Substitutions in a minibinder against a TIGR04282 family glycosyltransferase

The target is a TIGR04282 family arsenosugar biosynthesis glycosyltransferase from a Calditrichota bacterium.

Target sequence: MTKSENLLIIFMKFPRPGAVKTRLQPEISPEGSYRLFRAMCEDLVANLQNSEQFDLQIHFWPPESEAQMRDWLGEHLSFVPQIAGNLGEKMNGAIANSLAAGYRKAAIIGSDLPTLDAARINLAFEKLDSSDAVFGPTNDGGYYLVGMRRANPALFENIPWSTTSVFVKTMEVANSNHISVALLPQESDIDTFDEVRLLWAQWKNRVADAPFPKTIAEIQRFFN

Starting binder: SSLRRDDDDDDFDDDLAGASEEEKKYYREVLKKSNEFGKDYNKAFESGEDLSFDVFKEFKKFF

All structures and binding outcomes here are computed, and none has been measured.

Round 1. R4→L replaces a binder loop arginine that forms a salt bridge with target D140 and lies near the like-charged target R23. The score is essentially unchanged, so the starting design remains the incumbent. Leucine loses the salt bridge but keeps a backbone hydrogen bond to target S162 and packing against S162 and V166. Relief from charge repulsion may offset the loss.

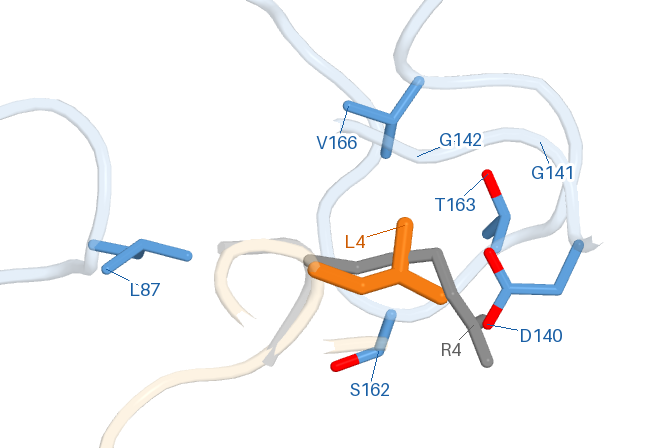
R4→L near target D140, S162 and V166, with the old side chain gray, the new one orange and target residues blue. Here and below, any dashes link polar atoms that lie close in one sampled model; a bond that most other predictions lack is treated as absent in the text.

Round 2. Y27→V shrinks a tyrosine in the binder's first helix that only grazes target D140 and T164. The variant is inferior by the score and is dropped. It has no reliable placement on the target. Such light contacts explain little, though valine's poor fit in helices may matter.

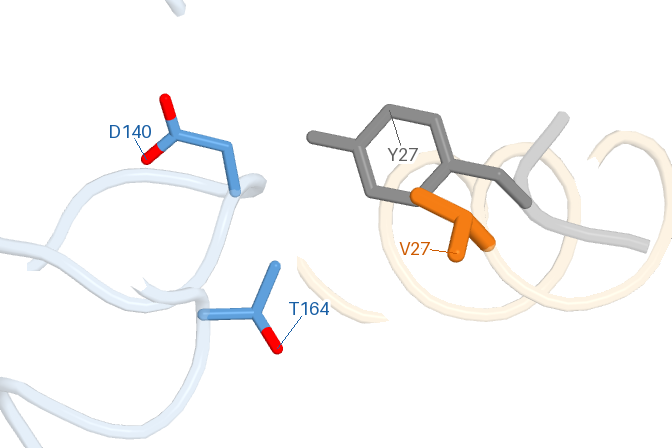
Y27→V laid onto the incumbent's pose, near target D140 and T164.

Round 3. L31→P alters a first-helix leucine that rests against target D140. The modelled interaction gets weaker, and the incumbent stays. No dependable binding mode emerges, plausibly because proline lacks the backbone NH that a helix needs.

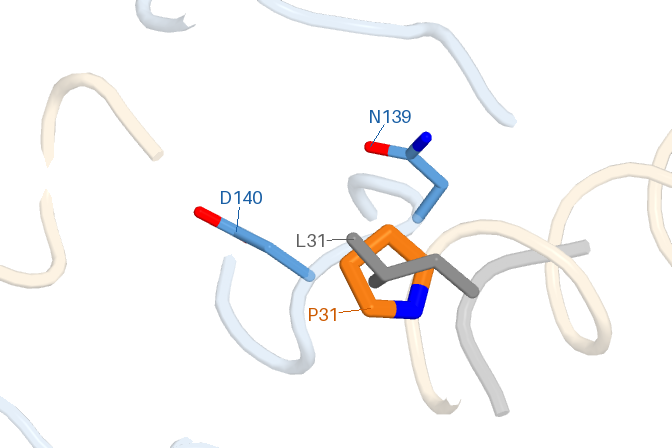
L31→P beside target N139 and D140.

Round 4. D15→P/S34→Q changes a binder loop aspartate that brushes target S162 and T164, and a first-helix serine that hydrogen-bonds to target Q186 and the N139 backbone. The pair is expected to hurt and is discarded. Its placement is uncertain. Glutamine may be too long for the serine's site, or proline may distort the loop.

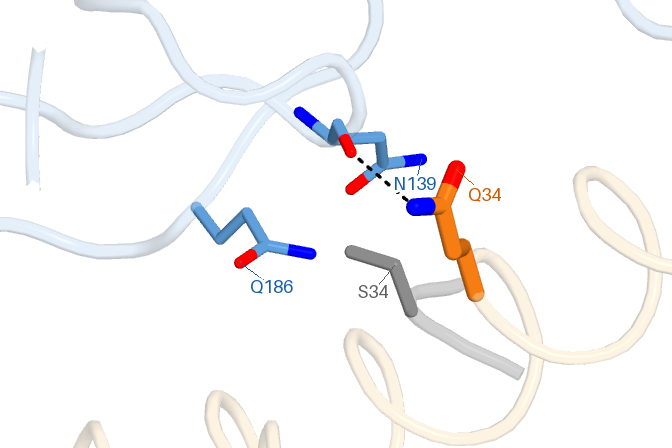
S34→Q beside target N139 and Q186.

Round 5. F12→L/L31→D replaces a binder loop phenylalanine lying against target T22 and the leucine against target D140. By the score, this design is inferior, and the incumbent holds. The model finds no convincing pose. An aspartate beside D140 would bring like charges together, although the two substitutions are not separated here.

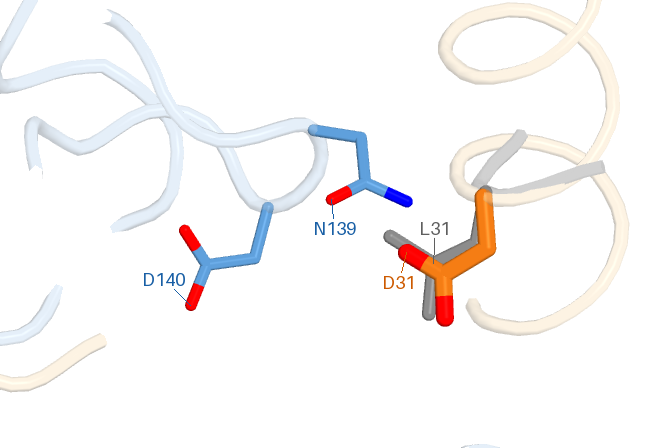
L31→D beside target N139 and D140.

Round 6. S1→M/R5→D alters the binder's opening loop, where S1 touches target T138 and makes backbone hydrogen bonds to D140 and D189, while R5 touches target S162 near R23. The modelled interaction weakens, so neither is kept. The variant cannot be placed with confidence. Removing the repulsion with R23 looks attractive, but methionine may crowd the site, or another acid may unsettle this aspartate-rich loop.

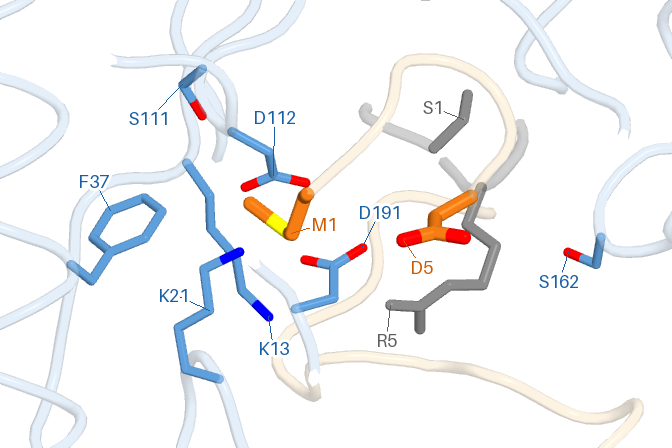
S1→M/R5→D laid onto the incumbent's pose, with target residues including D112, S162 and D191.

Round 7. D6→G/F45→P removes a binder loop aspartate that pairs with target K90 and bonds to the L87 backbone, plus a first-helix phenylalanine nestled against target L123, K127, L184 and P185. The result is inferior by the score and is set aside. No trustworthy pose remains. Losing the salt bridge, losing the ring or breaking the helix could each be responsible.

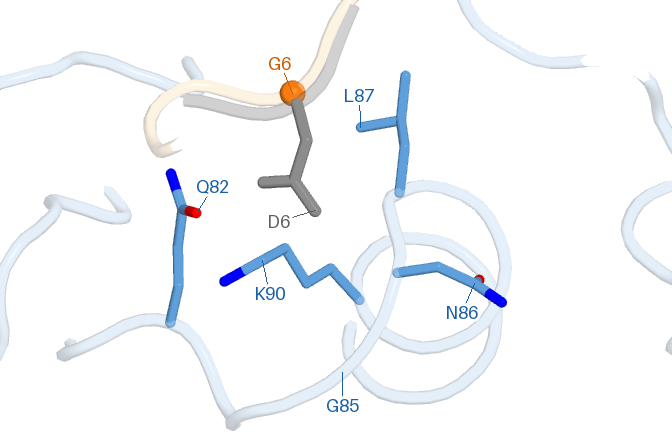
D6→G near target L87 and K90.

Round 8. F12→L/F62→Y changes the binder phenylalanine against target T22 and one in the second helix that has no lasting target contact. The modelled interaction gets stronger, and this becomes the incumbent. Neither new residue touches the target consistently, so the effect is probably indirect. Binder S52 now meets target L183, V55 meets P137, and S34 gains a backbone hydrogen bond with Q186, while F53 leaves N175. Neither substitution can take sole credit, but L31→D now looks the likelier culprit in round 5.

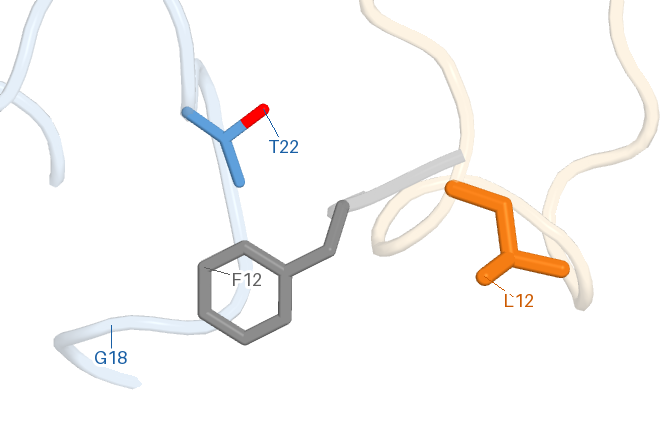
F12→L near target G18 and T22.

Round 9. F37→D puts an acid in place of a first-helix phenylalanine that only skims target Q186. It is expected to hurt badly and is rejected. The pose becomes unreliable. That faint contact cannot account for so large a loss, which suggests that the ring supports the binder's own structure.

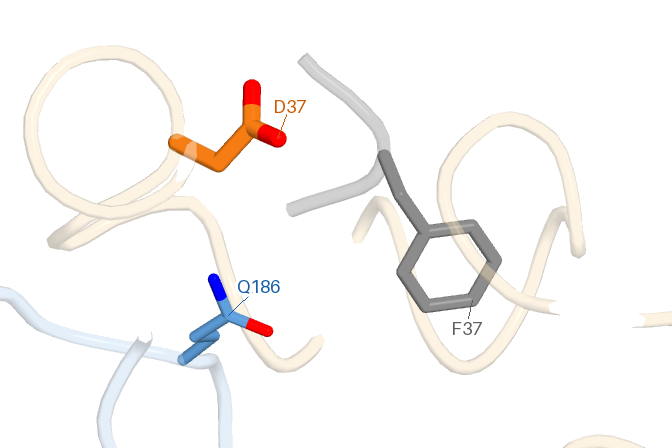
F37→D laid onto the incumbent's pose, near target Q186.

Round 10. F63→W enlarges the binder's last residue, which lies against target N139, D140, G141 and T164 and makes a backbone hydrogen bond to S165. The incumbent is superior by the score and stays. Tryptophan keeps the packing and bonds to the N139 backbone, but the S165 bond disappears. Binder S34 also loses contacts with target N139 and Q186, and N35 its bond to S188, so the larger ring may displace the first helix.

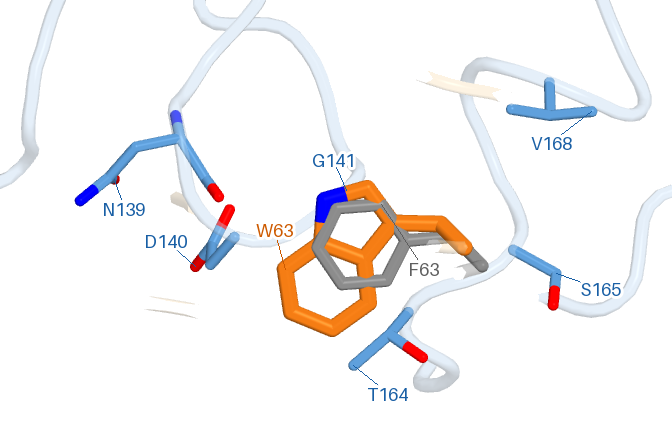
F63→W near target N139, D140, G141, T164 and S165.

Round 11. F37→K tries a long, positive side chain at the binder position that skims target Q186. The modelled interaction gets much weaker, and phenylalanine is retained. Again no credible pose appears. With both charges faring poorly, loss of the ring is a likelier cause than the sign of the charge.

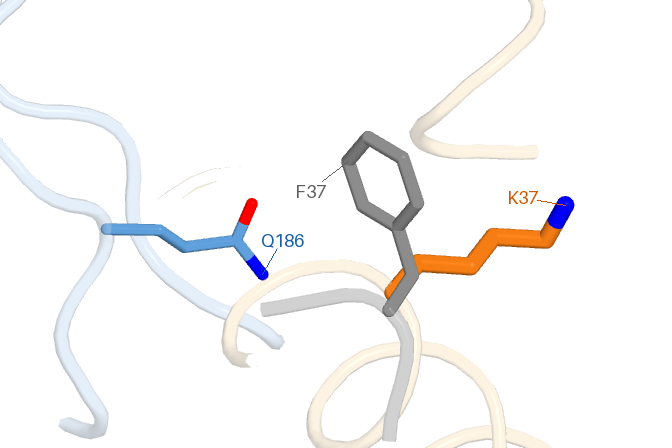
F37→K near target Q186.

Round 12. F37→L swaps the same binder ring, beside target Q186, for a smaller hydrophobic side chain. This variant is far inferior by the score and is not kept. It too lacks a reliable placement. Hydrophobicity alone seems insufficient, and the position probably needs phenylalanine's size or flat shape.

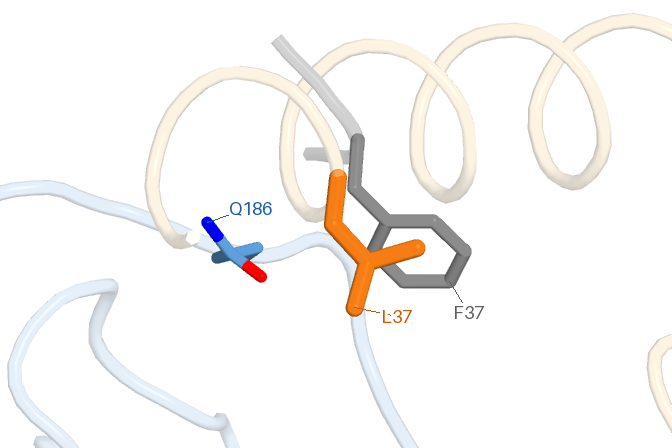
F37→L laid onto the incumbent's pose, near target Q186.

Round 13. N35→S/Y41→W alters two first-helix residues: N35 hydrogen-bonds to target N139 and S188, and Y41 lies along target L184, P185 and Q186, bonding to the L184 backbone. Together they are expected to hurt, so the incumbent stands. Serine keeps only the N139 bond, while tryptophan preserves the tyrosine's contacts and adds L183. Binder V55 leaves target P137 and F167, and F59 leaves T138. The local gain may come at the expense of the second helix's fit.

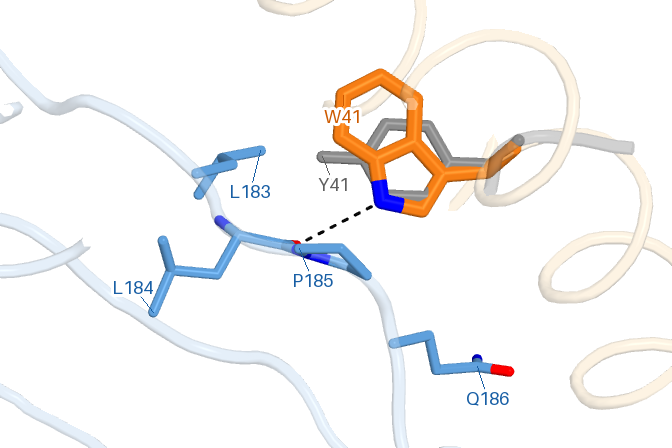
Y41→W along target L183, L184, P185 and Q186.

Round 14. S52→T adds a methyl group to a serine in the loop between the binder's helices, which touches target L183. The variant is superior by the score and becomes the incumbent. The binder shifts, leaving threonine in only glancing contact with target K127. Binder S1 gains a backbone hydrogen bond to target D112, and S2 engages T138 and D140, while L3 leaves Y144 and L145 and D6 no longer packs against L87. The benefit probably comes from this repositioning.

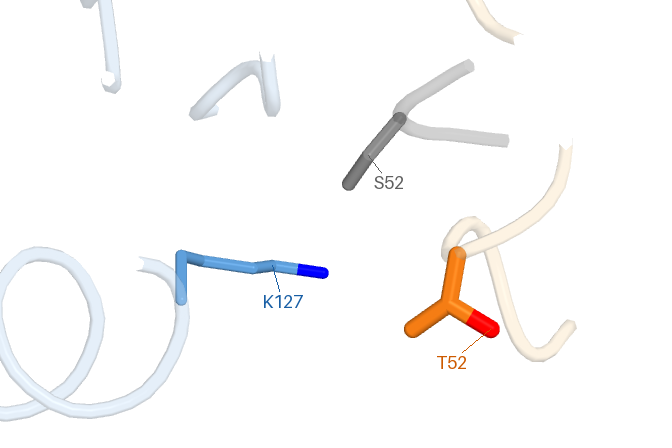
S52→T near target K127, with the old binder laid onto the new pose.

Round 15. D13→P replaces a binder loop aspartate that makes no persistent target contact. The modelled interaction strengthens, and the substitution is carried forward. Proline also stays clear of the target, but binder D10 gains a salt bridge with target K13, V30 meets S165, and F37 meets F167 as F59 leaves it. Proline may stiffen the loop in a useful shape.

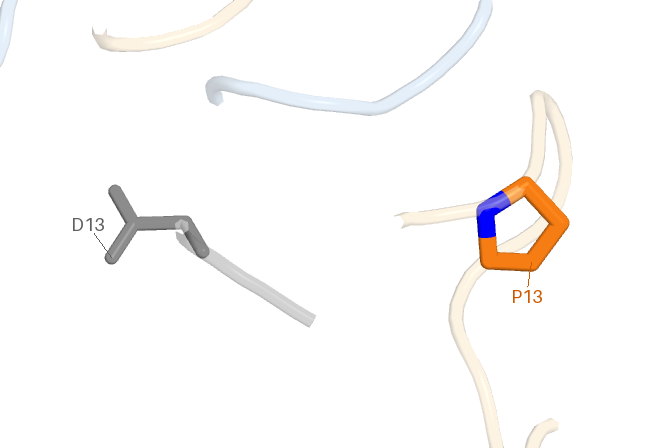
D13→P, with the old binder laid onto the new pose and no target residue close enough to draw.

The best design carries F12→L/D13→P/S52→T/F62→Y. It is far superior to the start by the score, and its interface is predicted with confidence.

Final binder: SSLRRDDDDDDLPDDLAGASEEEKKYYREVLKKSNEFGKDYNKAFESGEDLTFDVFKEFKKYF

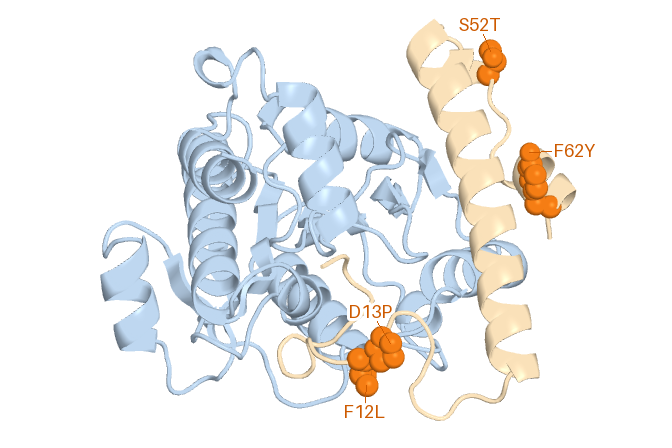
The final complex, with the target pale blue, the binder pale orange and side chains that differ from the start as orange spheres.

The predictions favor a binder that grips this target with both a loop and two helices. In the loop, hydrophobic L3, which is never varied, sits among target F11, M91, I108 and Y143. Binder R4 pairs with target D140, although leucine serves about as well, and acidic D6 and D10 face target K90 and K13. Along the helices, binder L31 covers target D140 and T164, while polar N35 and N42 hydrogen-bond to N139 and Q186. Aromatic side chains carry much of the rest: binder Y27 lies against target T163 and S165, F37 against F167 and L183, Y41 and F45 around P185, and F56, F59 and F63 along the helix bearing V168 and M171.

Above all, the predictions favor keeping phenylalanine at binder position 37. They also argue against valine at 27, tryptophan at 63, prolines within the first helix and, less certainly, an acid at 31. The predicted gains come from residues at or beyond the edge of the interface, which appear to help the rest of the binder settle onto the target.